The starting design was a nanobody (VHH) modelled against a DUF2911 domain-containing protein from the Bacteroidota/Chlorobiota group. All structures and binding outcomes here were computed, not measured.

Target sequence: MAGGHDGAEHAMHQNMPPMRANDSARPSPNAGVMQTIGTTTVMVHYSRPSAKGRTIFASSDDALVPLGKVWRTGANEATAVSFSGDVMIGGETLPAGTYGLFTIPGESEWTIIFNNVAEQWGSMGYDEAEDALRVMAAPISGGPAQEQFEISFENVTAEGGVMVLAWDDVRVPVSISVAG

Starting nanobody, numbered sequentially rather than by an antibody scheme: QVQLVESGGGLVQAGGSLRLSCAASGRTLKNYVFGWFRQAPGKEREIVGAIDLAFDDTYYADSVRGRVTISRDYAQNTVYLQMNSLKPEDTAVYYCAALRHFYGYGGNWLKAADYWGQGTQVTVSS

Modelled complex:
Amino acid sequence: MAGGHDGAEHAMHQNMPPMRANDSARPSPNAGVMQTIGTTTVMVHYSRPSAKGRTIFASSDDALVPLGKVWRTGANEATAVSFSGDVMIGGETLPAGTYGLFTIPGESEWTIIFNNVAEQWGSMGYDEAEDALRVMAAPISGGPAQEQFEISFENVTAEGGVMVLAWDDVRVPVSISVAG
Amino acid sequence: QVQLVESGGGLVQAGGSLRLSCAASGRTLKNYVFGWFRQAPGKEREIVGAIDLAFDDTYYADSVRGRVTISRDYAQNTVYLQMNSLKPEDTAVYYCAALRHFYGYGGNWLKAADYWGQGTQVTVSS
């Protein structure tokens, strides 16, 4: 299984994001979500920060996640996502693999970044030269405030689904489709 | 207008413990990462661990994981590095730094630092 050409290809079908440290209770707890879309497995590992009455998304540098600045899309290690097969994100192709998931929040558009370096703490190690894909997503604002950041999947069919990033009163839907 | 001052260094026997303090003065540094770094003689400065004040999460380098704890005191604007089970290889000058957490630096923690302390010596005798 390991090492040979078959081993490398079979390991790709078992793609998992890096395991997160679990040697103590984290203030932003580790979380994961798995969703199959058709025969493609999408696996996300992240950590869930809490709002705690703070300003989350705003243009001030005092915001937790300033608009226009890169964010690890969670807490602790950067969010990591793996795809067991090739996918289309927002109409753009992304090969099977494991990626760091970063975002740049904006008022009318968010940049959704899939970066080739899947394992890194925070966004300080982020290197734009390692981006595999950038797509735009339109945020939906003004809904009920959500205390903890959450990544979930909605409208899942055999052909696609929507990965939703949600925190505070903002939801960011990211369309994912799989080849038929 | 921000000063970082480390204290708490000294001479300790192997297996002992020390707590380092990093006191910040001047304006409050919201949403910064406070990093603890060390530089042994003849070596480059390396990260020991960090606390992200925005999310209250911590990172520890593999060489010290399980032996150190970073904590903070918001009332006194101070970050602590508790070091236990010290080894001679922990001998170094220890620095604290305040880093912007939302900029990418290609993994170069040193380039992320806006402010540095002057350092405190830790010597671990065998």

The nanobody sat on a patch of target loops. Its Val33, Ala50, Tyr59, Leu99 and Trp109 gathered around the target's Trp121 and Met124. In its CDR2, Asp52 and Asp57 formed salt bridges with target Arg72, while Phe55 lay against target Pro49, Leu64, Arg72, Ala75 and Trp167. Each mutant was built on the best design so far, the incumbent, and compared with it. Below, mutated residues always belong to the binder, and the partners they touch to the target.

The first mutant combined Gly104Ser and Trp109Tyr in CDR3. Gly104 had grazed Val70 and Tyr126, and Trp109 had rested on Trp121 and Met124. According to the structural model, the pair increased binding, and this mutant became the incumbent. Ser104 leaned on Tyr126 and hydrogen-bonded to the backbone there and at Ser123, while binder His101 gained a bond to the Leu64 backbone. These bonds may have offset Tyr109's loss of Trp121.

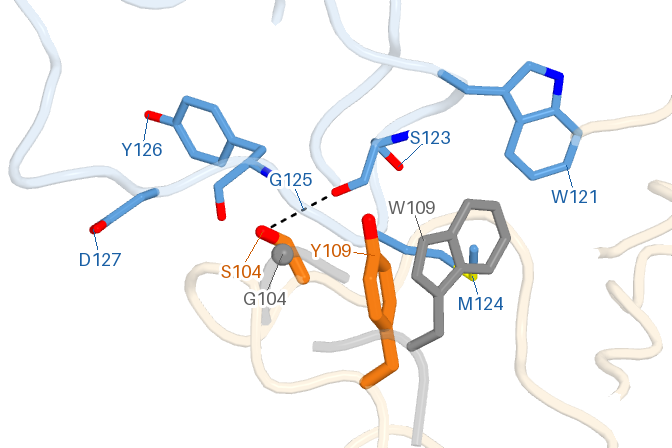
Gly104Ser and Trp109Tyr near target Trp121, Ser123, Met124 and Tyr126, with old side chains gray, new ones orange and target residues blue. Here and below, any dashes link polar atoms that lie close in one sampled model; some don't hold up in repeat predictions, and the text doesn't count them.

Next came Val33Ile in CDR1 and Gly107Arg in CDR3. Val33 had contacted Trp121 and Met124, while Gly107 had skimmed Met124, Gly125 and Tyr126. The predicted effect on binding was detrimental. Ile33 kept only Met124, and Arg107 found no lasting partner. A new salt bridge from binder Lys30 to target Asp62 apparently could not compensate.

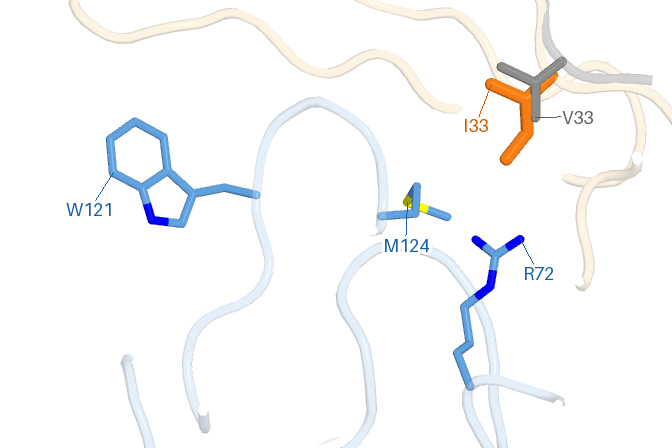
Val33Ile with target Arg72, Trp121 and Met124.

Ala50Ser altered a CDR2 residue lying on Trp121, and the accompanying Tyr103Gln a CDR3 residue that brushed Lys69, Ser123 and Met124. When both were introduced, modelled binding declined. Ser50 held no steady contact, Gln103 made only glancing ones, and binder Val33 and Asp52 also came off Trp121. A polar hydroxyl may have been a poor neighbour for that indole ring.

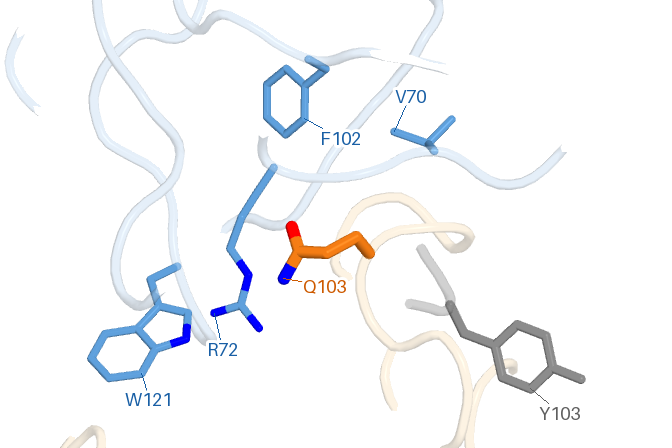
Tyr103Gln near target Val70, Arg72 and Trp121, with the old binder laid onto the new pose.

Tyr59Phe was paired with Ser104Asp. Tyr59, in CDR2, had lain against Trp121, and Ser104 had bonded to the Ser123 and Tyr126 backbone. Affinity was expected to fall sharply. The pose shifted, and although Phe59 retained Trp121, Asp104 had no stable partner. A carboxylate cannot donate hydrogen bonds as serine does, and its charge may have been unwelcome against this loop.

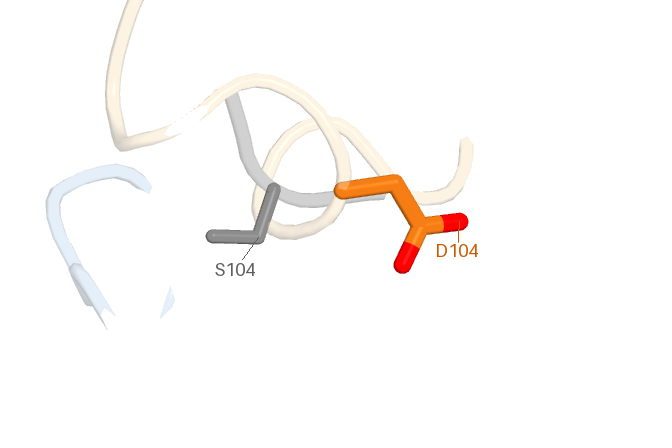
Ser104Asp, with the old binder laid onto the new pose and no target residue close enough to draw.

Another mutant joined Tyr103Val to the reversion Ser104Gly, replacing the lightly touching ring and the hydrogen-bonding serine. On this prediction, binding became stronger, and the mutant took over as incumbent. Both new residues merely skirted Val70, Ser123 and Met124, with Gly104 also near Tyr126. The contacts did not explain the gain, but Ser104's bonds were evidently dispensable alongside Val103.

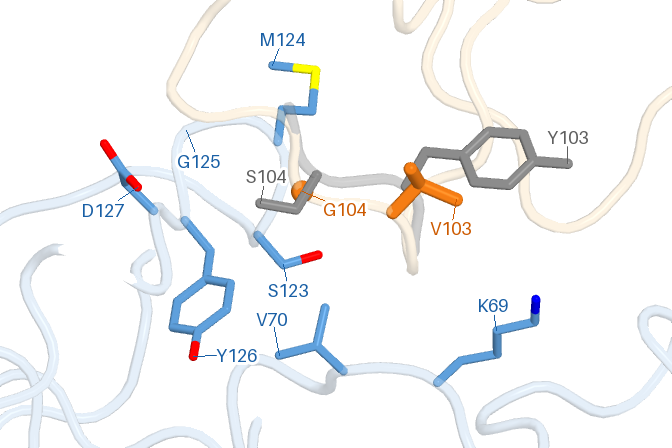
Tyr103Val and Ser104Gly near target Val70, Ser123, Met124 and Tyr126.

Phe55Trp and Phe102Gln exchanged aromatic residues in CDR2 and CDR3. Phe55 had nestled among Pro49, Leu64, Arg72 and Ala75, and Phe102 against Asp61, Pro66 and Lys69. The computed consequence was greatly weakened binding. Trp55 reached Val65, Trp71 and Trp167 but lost Arg72, and Gln102 kept only Pro66. Either an oversized ring at 55 or a missing one at 102 could have been responsible.

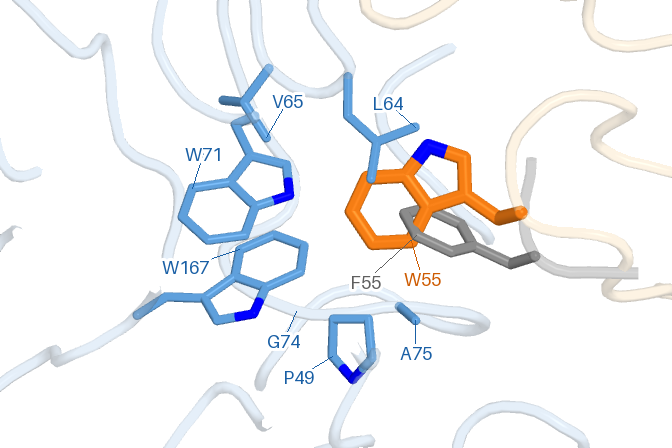
Phe55Trp among target Pro49, Leu64, Val65, Trp71, Ala75 and Trp167.

Val103Tyr was then tested with Gly106Ser. Val103 had been in light contact with Val70, Ser123 and Met124, and Gly106 had shared a backbone hydrogen bond with Tyr126. According to the model, binding decreased steeply. Tyr103 settled on Lys69 and Val70, and Ser106 bonded to Asp127 instead of Tyr126. The pose moved, however, and binder Val33, His101 and Phe102 each lost a contact, suggesting that the added bulk displaced the loop.

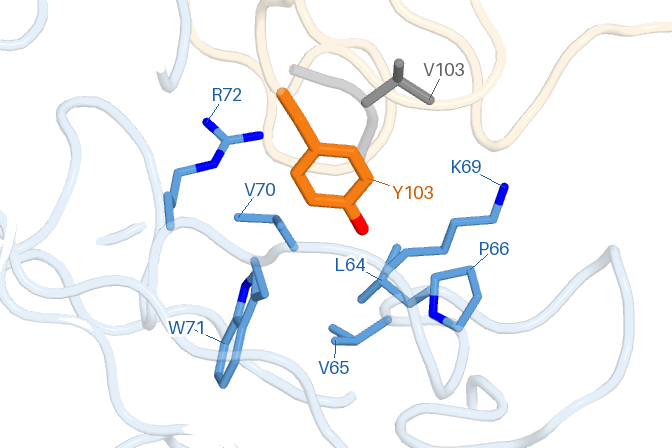
Val103Tyr beside target Lys69, Val70 and Arg72.

Phe55Leu and Asp56Ala removed the ring beside Leu64 and Arg72 and the acid resting on Pro27. Their predicted effect was severely detrimental. The model could not place this mutant with confidence, so no new contacts could be read. Leucine may have lacked the flat surface that the site around position 55 preferred.

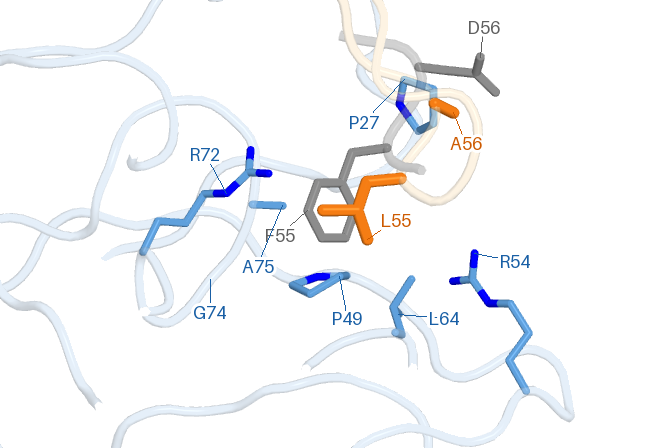
Phe55Leu and Asp56Ala with target Pro27, Pro49, Leu64, Arg72 and Ala75.

Ile51Val and Val103Ile were conservative swaps at the margins, where Ile51 had grazed Trp121 and Val103 had grazed Val70, Ser123 and Met124. With both introduced, computed binding declined. Val51 behaved like its predecessor, and Ile103 no longer brushed Val70. Such small contact changes offered little explanation.

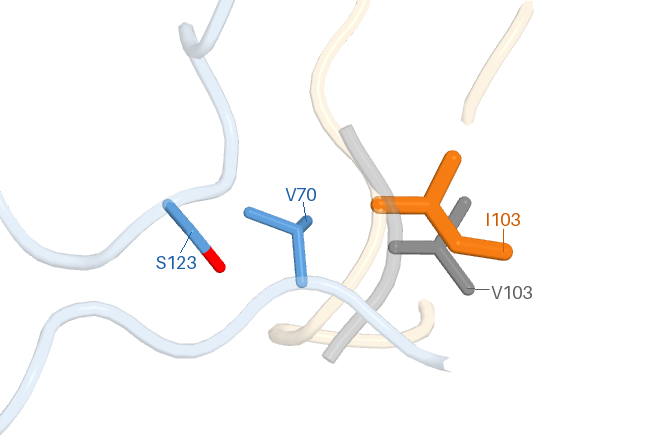
Val103Ile with target Val70 and Ser123.

Asp56Asn and Asp57Gln neutralized neighbouring CDR2 acids. Asp56 had touched Pro27. In the incumbent, Asp57 formed a salt bridge with Arg26, hydrogen-bonded to Trp121 and lay against Asn76, close to the like-charged Glu77. Affinity was predicted to drop substantially. Asn56 kept Pro27 and Gln57 touched Asn76 and Trp121, but the salt bridge and hydrogen bond vanished. Their loss probably outweighed any relief of repulsion from Glu77.

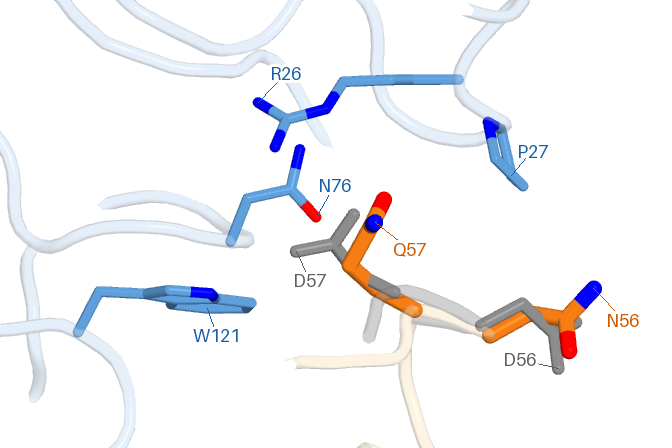
Asp56Asn and Asp57Gln with target Arg26, Pro27, Asn76 and Trp121.

Asp57Lys reversed the charge facing Arg26, while Tyr109Arg replaced the ring on Met124. On this prediction, binding became far weaker. No reliable pose emerged. Lysine would be expected to repel Arg26, and arginine is an unlikely match for a nonpolar methionine, so either could have contributed.

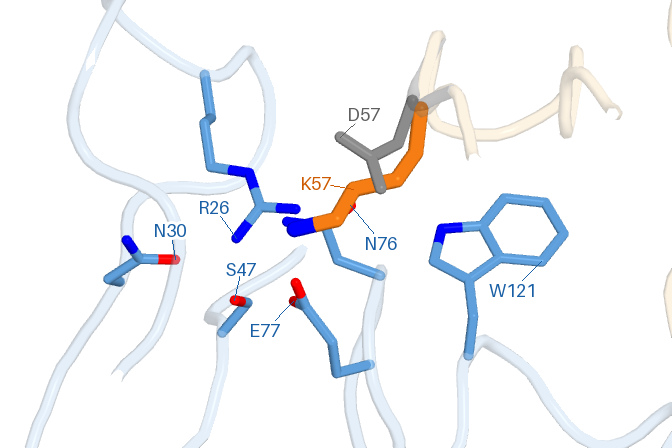
Asp57Lys near target Arg26, Asn76, Glu77 and Trp121, with the mutant laid onto the earlier design's pose.

Phe55Met and Asp57Gln together changed the ring among Pro49, Leu64, Arg72 and Ala75 and the acid paired with Arg26. The modelled consequence was much weaker binding. The binder's placement was again uncertain. Flexible methionine and neutral glutamine plausibly gave up both shape and charge complementarity.

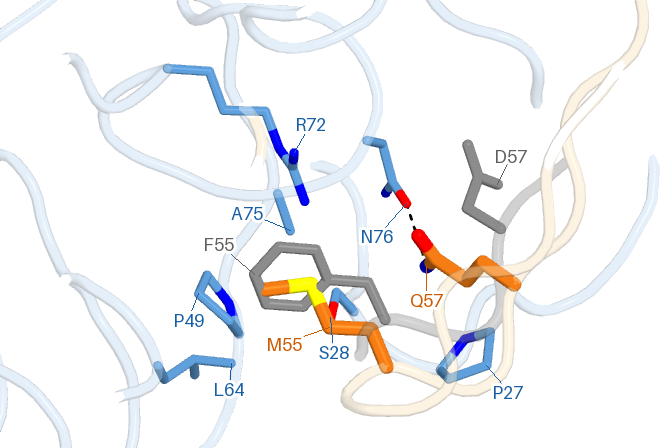
Phe55Met and Asp57Gln with target Pro27, Pro49, Leu64, Arg72 and Asn76.

Thr58Ile came with Gly106Glu. Thr58, in CDR2, had scarcely reached Trp121, whereas Gly106 had bonded to the Tyr126 backbone. According to the model, the pair greatly decreased binding. Ile58 stayed peripheral, but Glu106 lost the backbone bond, and binder Tyr105 lost its own to Met124. As serine had also forfeited the Tyr126 bond, this stretch may have needed glycine's compactness or backbone freedom.

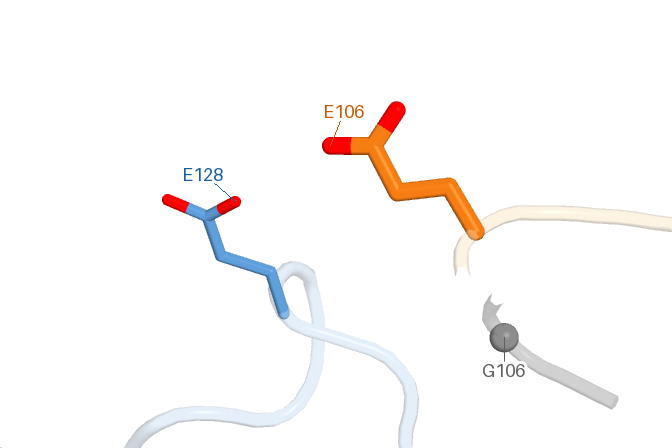
Gly106Glu near target Glu128, with the old binder laid onto the new pose.

Asp52Thr and Phe102Leu followed. Asp52 had paired with Arg72 and touched Trp121, and Phe102 had covered Asp61, Pro66 and Lys69. The predicted effect was strongly detrimental, and no dependable pose was found. Threonine cannot form a salt bridge and leucine offers less surface than phenylalanine, but their separate costs remained unknown.

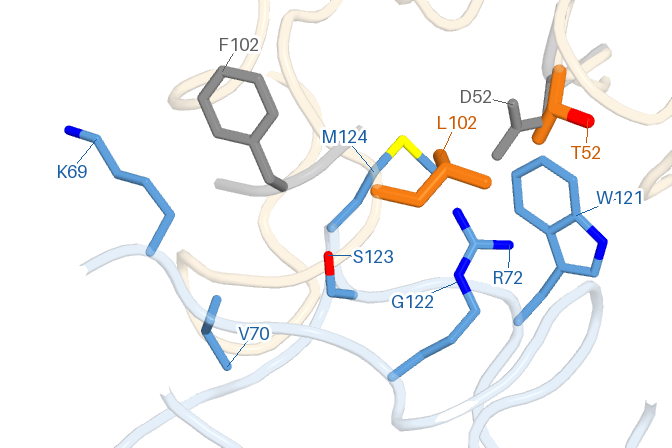
Asp52Thr and Phe102Leu near target Lys69, Arg72 and Trp121, with the mutant laid onto the earlier design's pose.

Phe55Tyr added a hydroxyl to the ring beside Leu64 and Arg72, and Tyr109Trp restored the original residue over Met124. When both entered the incumbent, predicted binding improved, and this mutant replaced it. Tyr55 preserved phenylalanine's packing and added hydrogen bonds to Trp71 and the Gly74 backbone. Trp109 regained Trp121, and binder Ala112 met Met124, although binder Tyr105 lost its backbone bond there. Both mutations plausibly helped by extending existing contacts.

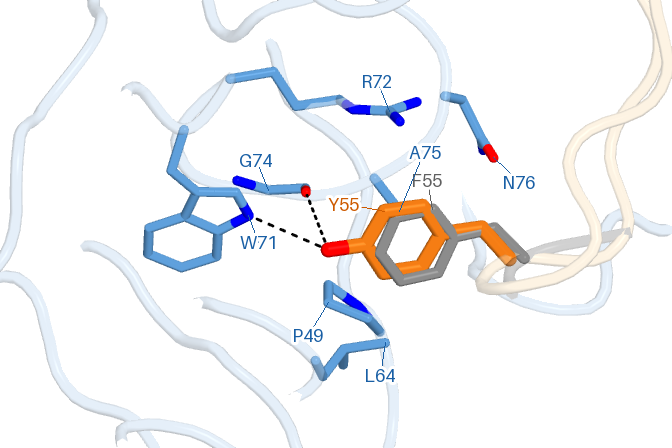
Phe55Tyr among target Pro49, Leu64, Trp71, Arg72, Gly74 and Ala75.

Tyr59Asp and Phe102Tyr changed the rings lying on Trp121 and on Pro66 and Lys69, respectively. Affinity was expected to decrease markedly. Both new residues kept those partners, but binder His101 lost its bond to Ser123, Trp109 left Trp121, and Ala112 left Met124. A charge beside Trp121 may have unsettled the cluster, though the added hydroxyl at 102 could not be excluded.

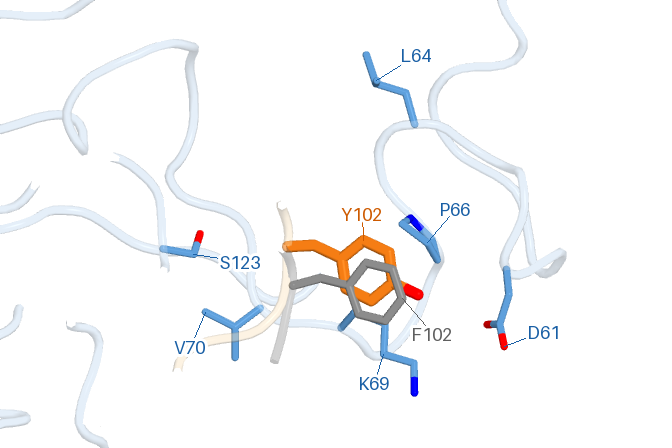
Phe102Tyr near target Asp61, Pro66 and Lys69.

The best design overall was therefore the one produced by Phe55Tyr and Tyr109Trp. With positions 104 and 109 reverted, it differed from the start only by Phe55Tyr and Tyr103Val, yet it had a confidently modelled interface and far better predicted binding.

Final sequence: QVQLVESGGGLVQAGGSLRLSCAASGRTLKNYVFGWFRQAPGKEREIVGAIDLAYDDTYYADSVRGRVTISRDYAQNTVYLQMNSLKPEDTAVYYCAALRHFVGYGGNWLKAADYWGQGTQVTVSS

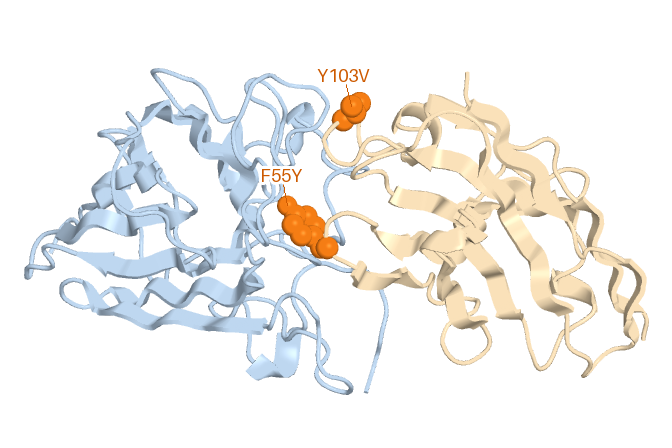
The final complex, with the target pale blue, the binder pale orange and side chains that differ from the start as orange spheres.

Because mutations came in pairs, preferences at single positions remained inferences. The predictions favored nonpolar and aromatic cover for target Trp121 and Met124, supplied by binder Val33, Ala50, Tyr59, Leu99 and Trp109. They favored acids at binder positions 52 and 57, facing target Arg72 and Arg26, and a single aromatic ring at 55, preferably tyrosine with its hydrogen bonds to target Trp71 and Gly74. In CDR3, they favored Phe102 against target Pro66 and Lys69, a compact valine at 103, and glycines at 106 and 107 beside target Tyr126. They disfavored mutants that removed those acids, put tryptophan or a non-aromatic residue at 55, or added charge at 59, 104, 106, 107 or 109.